# Substitutions in a minibinder against a bacterial nuclease domain

The site posed a mixed chemical problem: a binder had to cover a hydrophobic patch rich in phenylalanine while also accommodating nearby aspartates, lysines and polar backbone groups. The target was a bacterial Phage-Barnase-EndoU-ColicinE5/D-RelE like nuclease 3 domain-containing protein, and the binder was a 69-residue, two-helix design. All structures and changes in binding were computed, not measured.

Target sequence: MLKQPYHDFDAFLKACKVRARSRVVVLRKAQDDARNDFGLKTSGEILRFIANGGLEQLEFINSKLWENNPDPSRPVIVDGYEFVSRMKRGYVALMFNKVTGYWTIKSFHISDNANLPFVDAFKKAGFISGGDNE

Starting binder sequence: PSEEEVLEGMLRFLQEQLADTEALYRNARRRGKSKKRQRNLKSDLKIIRLLIRKVRARLRRERRRRRRQ

In silico complex, binder last:
């Protein structure tokens, strides 16, 4: 089964490019994690990073209901993506609120999964075998 | 580039990845990030250290080979 995002990612990218009256909010936790994991110190730096193609090898993972939604009568769907940046695998979660018209970056951190994207290259070069226990 | 030069580049790359991953692991522990993330970063460190050992070993063999020529 082919999974697809609930929200229009291209619309999200366009929103990230608009600087003067941004319609993209970065939640505090996402801003703190982005600073610690990727060195992106401000919301502006995060939006510029995304707008300039920083989310390389983007892969949609899933959609979930927003669990900490302050208004449960208006459910909001969160789309989760993995990406690669400077040989680190990252995770970004985003949502669009149709009532407010705002995008929210809920999460922005290194992936919780084991992910050294360069290991396959070293395996192919013969430094570790595909079936070895090392 | 020579085989030695390629191996030296691989080693520098891995050493950079080690430093970066060590910093991420220290930060994840200090800030109490999820246990899954901490375990995966620890596993990543083990893999990087293994690769460094393998590249160093091959580099030593290549340097010995070149000296005989």
């Amino acid at each position: 089964m082919l999974k697809q995002p609930y929200h229009d990612f291209d619309a999200f990218l366009k929103a990230c490019k608009v600087r003067a009256r941004s319609r993209v909010v970065v939640l505090r936790k996402a801003q703190d994690d982005a600073r610690n994991d990727f060195g992106l110190k401000t919301s502006g730096e995060i939006l510029r990073f995304i707008a300039n193609g920083g989310l390389e090898q983007l892969e949609f993972i899933n959609s979930k209901l927003w669990e900490n939604n302050p208004d449960p009568s208006r459910p909001v769907i969160v789309d989760g993506y993995e990406f690669v940046s400077r040989m680190k695998r990252g995770y970004v979660a985003l949502m669009f609120n149709k009532v407010t018209g705002y995008w929210t970056i809920k999460s922005f951190h290194i992936s919780d999964n084991a992910n050294l994207p360069f290991v396959d290259a070293f395996k192919k070069a013969g430094f570790i075998s595909g079936g070895d226990n090392e | 580039p020579s085989e030695e030069e390629v191996l030296e580049g691989m080693l520098r790359f891995l050493q950079e990845q080690l430093a970066d991953t060590e910093a991420l692991y220290r930060n994840a522990r200090r800030r109490g990030k999820s246990k899954k993330r901490q375990r995966n970063l620890k596993s990543d460190l083990k893999i990087i250290r293994l690769l460094i050992r393998k590249v160093r070993a091959r580099l030593r063999r290549e340097r010995r080979r070149r000296r005989r020529q």

Initially, both binder helices lay against the target's Phe118, Phe122 and Phe127, while basic side chains near the connecting loop met target Asp33, Asp37 and Asp112. Each variant was built on and compared with the current lead, the best design up to that point. Residues belong to the binder unless assigned to the target.

## L41I, I47V and R58L

This variant ranked worse than the starting design. In helix 2, Leu41 had touched target Ile110, Ile47 had touched target Leu116, and Arg58 had hydrogen-bonded to the backbone of target Gly126. Leucine cannot donate that bond, but the variant could not be placed reliably on the target, so the cause remained uncertain.

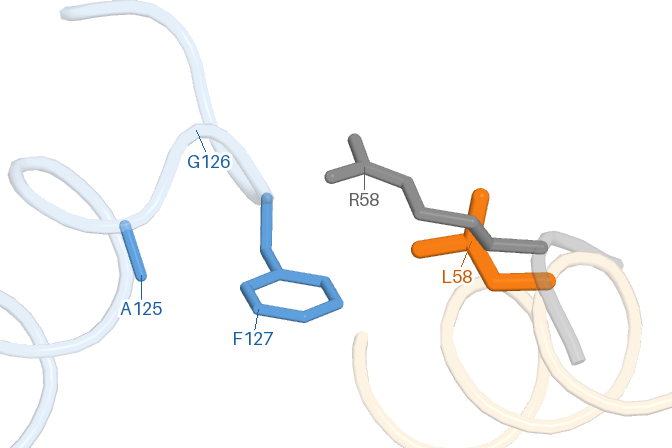
R58L near target Ala125, Gly126 and Phe127, with the old side chain gray, the new one orange and target residues blue. Here and below, any dashes link polar atoms that lie close in one sampled model; the discussion ignores those that don't recur across predictions.

## S43K and K54R

Predicted affinity rose with S43K and K54R, and the variant became the current lead. Position 43 made no consistent contact with either side chain. Arg54 retained the lysine's packing against target Phe127, adding a hydrogen bond to that residue's backbone and a salt bridge to target Asp132. The guanidinium group, which can serve several acceptors at once, probably explained the gain.

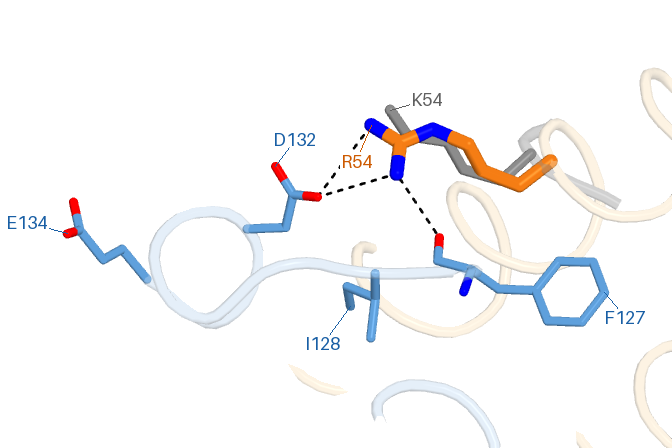
K54R with target Phe127, Ile128, Asp132 and Glu134.

## F13L, R31H, D44R and I47V

These substitutions were predicted to impair binding. Phe13 in helix 1 had spanned target Met87, Phe118 and Phe122, whereas leucine reached only the methionine. His31 gave up a marginal contact, and Val47 still touched target Leu116. Arg44 gained backbone hydrogen bonds to target Ser111 and Asn113, which may have been too little to offset the lost aromatic packing.

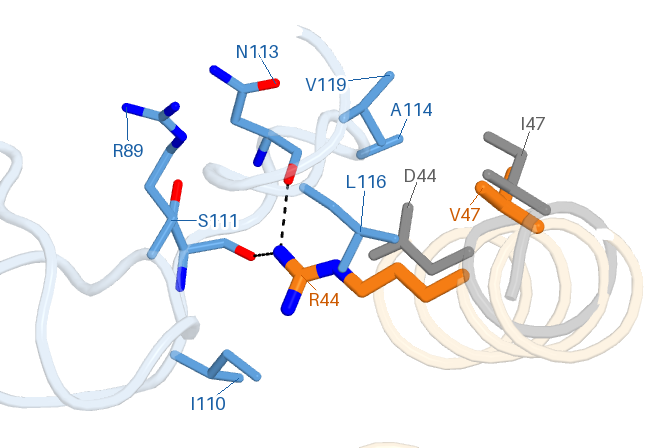
D44R and I47V with target Ser111, Asn113, Ala114 and Leu116.

## A23R

A23R alone was predicted to improve binding and was carried forward. Alanine at this helix 1 position had no lasting contact with the target, while arginine reached the backbone of target Asn36. The longer side chain apparently supplied a hydrogen bond without sacrificing an existing interaction.

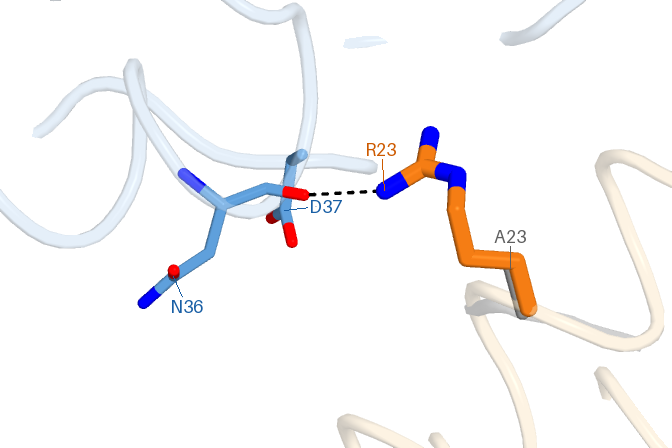
A23R with target Asn36 and Asp37.

## L7Y, L14M and R54Q

The variant was predicted to bind worse. Tyr7 only grazed target Phe127, where leucine had packed, although Met14 added target Phe118 to its contact with target Phe122. Gln54 hydrogen-bonded to the backbone of target Ile128 instead of Phe127. Being neutral, it could not keep the salt bridge to target Asp132, a plausible part of the cost.

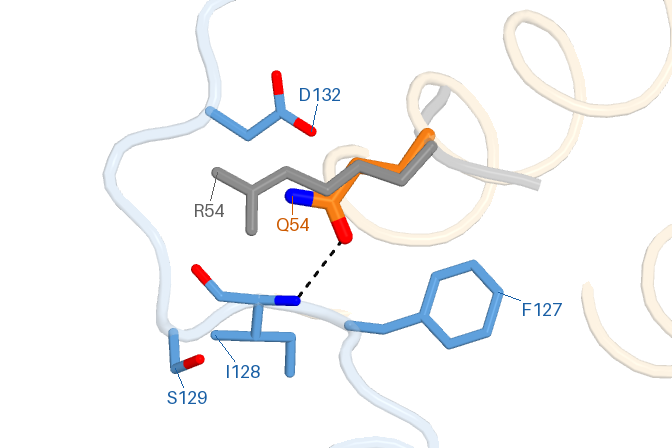
R54Q with target Phe127, Ile128, Ser129 and Asp132.

## F13I, Q17E, D44N and L51V

Predicted affinity fell sharply with this combination. Ile13 lost both target phenylalanines and scarcely reached target Met87. Glu17 left target Phe118 and formed a salt bridge with target Lys88, while Asn44 and Val51 kept their predecessors' partners. Two substitutions thus withdrew packing from target Phe118, which the new ion pair seemingly could not replace.

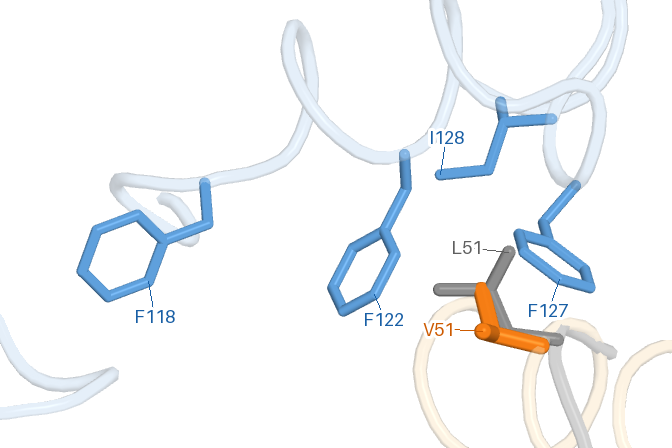
L51V with target Phe118, Phe122, Phe127 and Ile128.

## M10A

M10A left predicted binding essentially unchanged and was not retained. Methionine had touched target Phe122 and Phe127, and alanine kept only the former. The lost contact was probably dispensable because helix 2 also covered target Phe127.

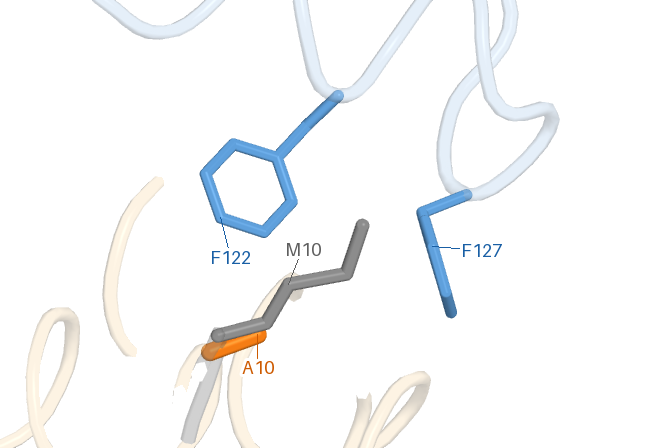
M10A with target Phe122 and Phe127.

## Q17N, R23S and L24F

These helix 1 substitutions were predicted to destabilize the complex severely. Ser23 lost the backbone hydrogen bond to target Asn36, while Asn17 and Phe24 kept the same partners as before. Elsewhere, Arg31 left target Asn36 and Arg37 lost its salt bridge to target Asp37. Besides the missing hydrogen bond, the bulkier ring at position 24 may have displaced neighboring side chains.

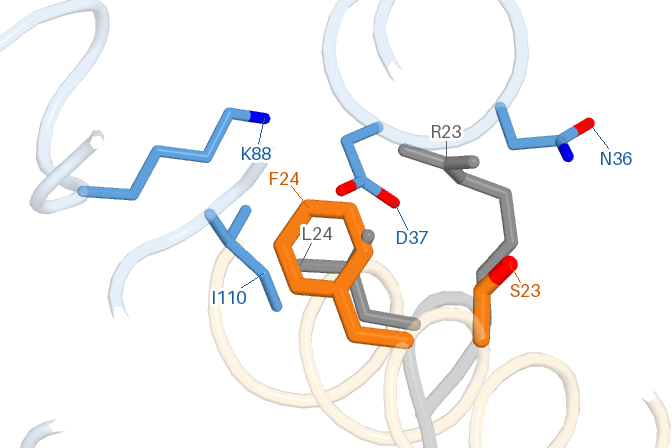
L24F and R23S with target Asn36, Asp37, Lys88 and Ile110.

## F13V, N27F, D44E and R58N

This variant ranked far worse. Val13 touched target Met87 but neither phenylalanine. Phe27 packed against target Asn36, Glu44 hydrogen-bonded to the backbone of target Asn115, and Asn58 stayed on target Phe127. The added contacts did not rescue the design, again suggesting that aromatic packing at position 13 was hard to replace.

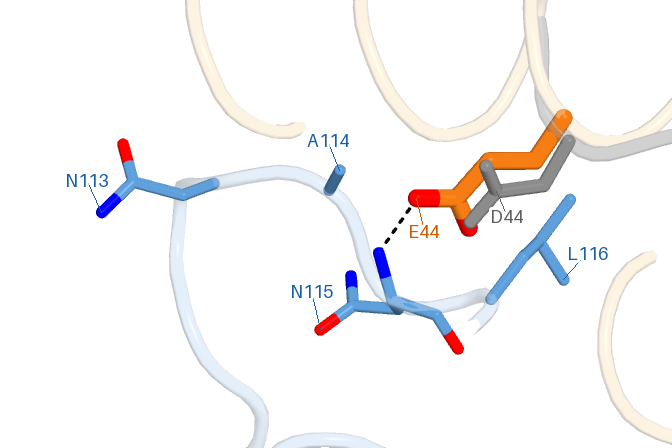
D44E with target Asn113, Ala114, Asn115 and Leu116.

## F13L and R58L

Together, F13L and R58L were predicted to impair binding greatly. Leu13 again lost target Phe118 and Phe122, whereas Leu58 still touched target Phe127. Leu50 also lost contact with target Ile128 and Asp132. The penalty exceeded that of the earlier variant containing F13L, so the change at position 58 may have contributed.

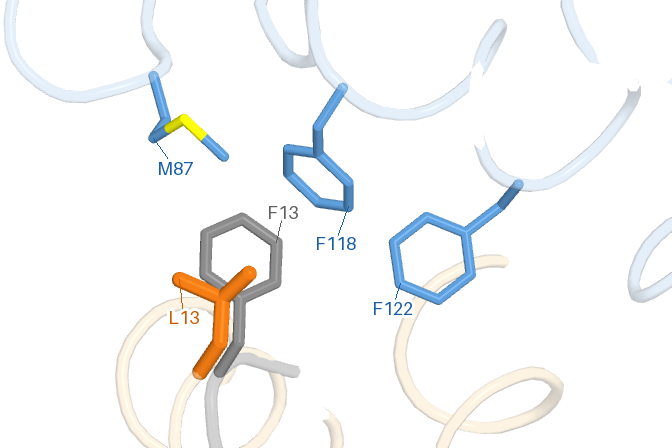
F13L with target Met87, Phe118 and Phe122.

## D20E, S34K and N40G

Predicted affinity rose, and all three substitutions entered the current lead. Glu20 preserved the aspartate's salt bridge to target Lys88, and Lys34 in the loop, like serine, only brushed target Asp112. Gly40 gave up a backbone hydrogen bond to that aspartate, while Asp44 gained contact with target Ala114. Removing a side chain may have let helix 2 settle differently, but the contacts did not clearly explain the gain.

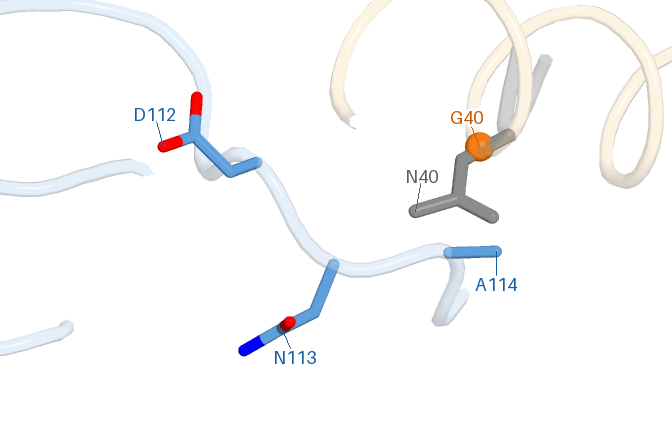
N40G with target Asp112, Asn113 and Ala114.

## M10L, L24N, K36R and I47F

The variant was predicted to bind far worse. In the current lead, Met10 touched target Phe122 and Phe127, Leu24 target Asp37 and Ile110, Lys36 target Asp112 and Asn113, and Ile47 target Asn133. No dependable binding mode emerged for comparison, leaving lost hydrophobicity at position 24 or crowding at 47 as conjectures.

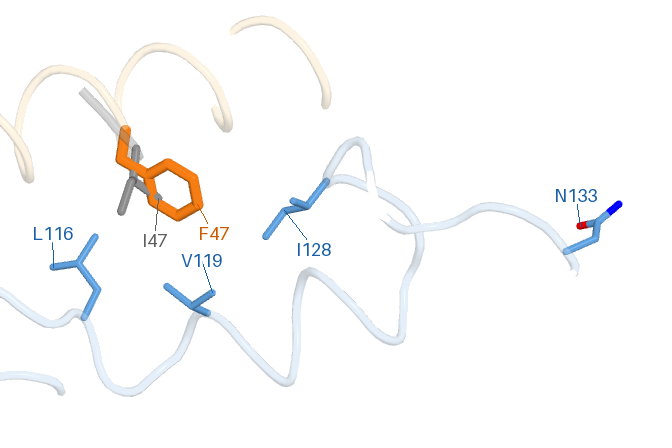
I47F near target Leu116, Val119, Ile128 and Asn133.

## Q17M, K43Q and R54T

These substitutions lowered predicted affinity steeply. Met17 stayed on target Phe118, but Gln43 lost the contact that lysine had by then made with target Ala114. Thr54 touched target Phe127 with neither the backbone hydrogen bond nor the salt bridge to target Asp132. As with glutamine, this suggested that position 54 benefited from length and positive charge.

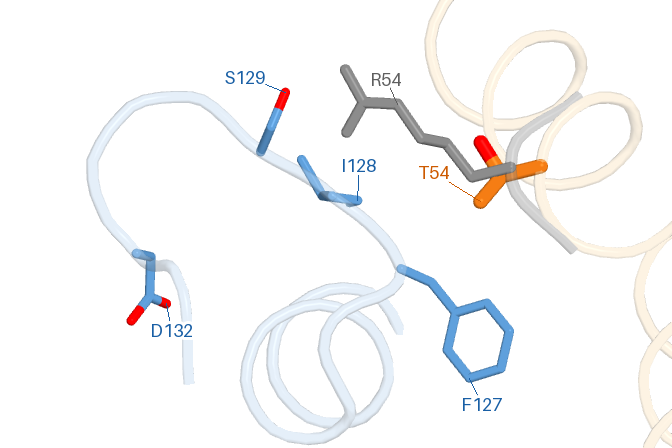
R54T with target Phe127, Ile128, Ser129 and Asp132.

## E16A, N27S, D44N and I47L

This combination was predicted to stabilize the complex and became the current lead. Positions 16 and 27 remained at most marginally engaged, and Leu47 kept the contact with target Asn133. Asn44 added a hydrogen bond to the backbone of target Ala114, plausibly because an amide can donate one where a carboxylate cannot. Arg31 also gained a salt bridge to target Asp37. D44N had appeared earlier in a much poorer variant, and its own contribution was never isolated.

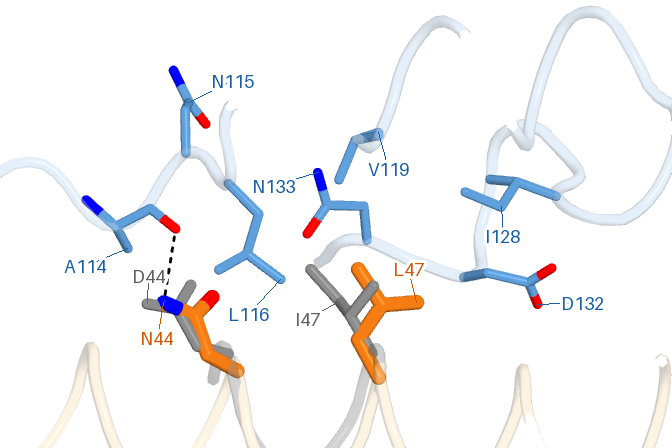
D44N and I47L with target Ala114, Leu116, Asp132 and Asn133.

## Q17G and L50K

The pair ranked worse. Gly17 lost the glutamine's packing against target Phe118 and only skimmed target Met87. Lys50 turned a packing contact with target Asp132 into a salt bridge. That bridge may have added little beside Arg54, while glycine removed surface and tends to weaken helices.

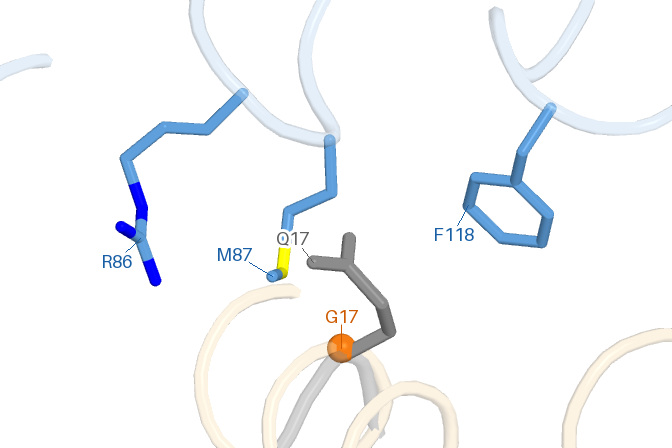
Q17G with target Arg86, Met87 and Phe118.

## L24F and S27T

L24F with S27T was predicted to bind much worse. Phe24 added target Lys88 to the leucine's partners, target Asp37 and Ile110, and Thr27 lost a faint contact with target Asn36. Arg31 lost both its packing on target Asn36 and its salt bridge to target Asp37. Both variants containing Phe24 thus disturbed Arg31, suggesting that the ring was too large here.

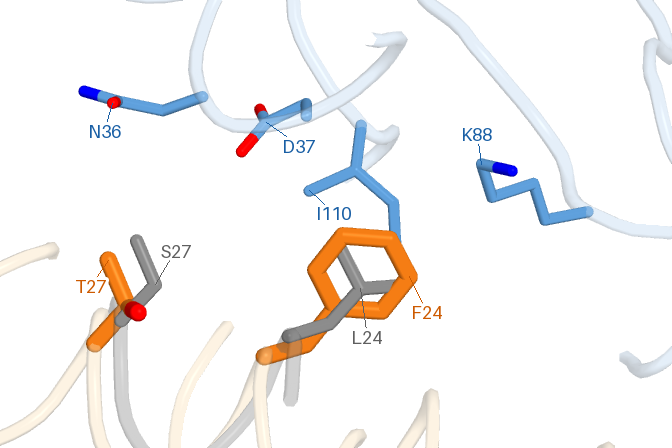
L24F and S27T with target Asn36, Asp37, Lys88 and Ile110.

## L14K and L24V

This variant ranked about level with the current lead and was not adopted. Lys14 kept the leucine's contact with target Phe122 and hydrogen-bonded to the backbone of target Phe118. Val24 retained target Asp37 and Ile110 and added target Lys88. Phe13 lost target Phe122, Gln17 moved from target Phe118 to Met87, and Asn44 lost its hydrogen bond, so gains and losses may have cancelled.

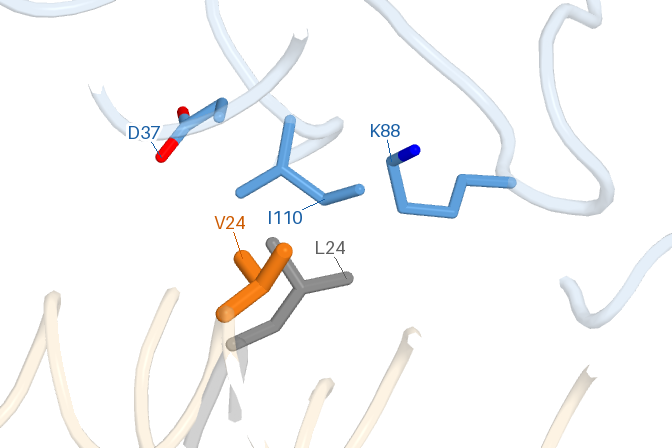
L24V with target Asp37, Lys88 and Ile110.

## What the predictions favored

The best design combined E16A, D20E, A23R, N27S, S34K, N40G, S43K, D44N, I47L and K54R. It ranked far better than the starting binder, and its interface was predicted with confidence.

Final binder sequence: PSEEEVLEGMLRFLQAQLAETERLYRSARRRGKKKKRQRGLKKNLKLIRLLIRRVRARLRRERRRRRRQ

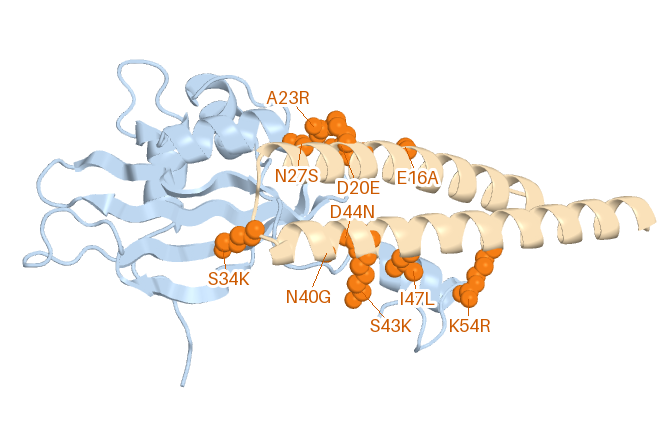
The final complex, with the target pale blue, the binder pale orange and side chains differing from the start as orange spheres.

The predictions favored a hydrophobic center, with Phe13 across target Met87, Phe118 and Phe122, supported by Gln17, Ile48 and Leu51. Every variant replacing Phe13 or Gln17 ranked lower, although each carried other substitutions. Position 24, against target Ile110, appeared to suit a modest aliphatic side chain, while position 10 tolerated alanine.

Around this center, the predictions favored hydrogen-bond donors that reached the target backbone: Arg23 to Asn36, Asn44 to Ala114, and Arg54 to Phe127, with Arg54 also pairing with target Asp132. Only A23R was shown to improve predicted binding on its own. Complementary charges completed the interface, with Glu20 facing target Lys88 and Arg31, Lys33 and Arg37 facing target aspartates.

The changes to avoid, on these predictions, were aliphatic residues at position 13, phenylalanine at 24, shorter neutral residues at 54 and, more tentatively, loss of Arg58. New polar contacts did not compensate in variants that gave up the aromatic ring at position 13.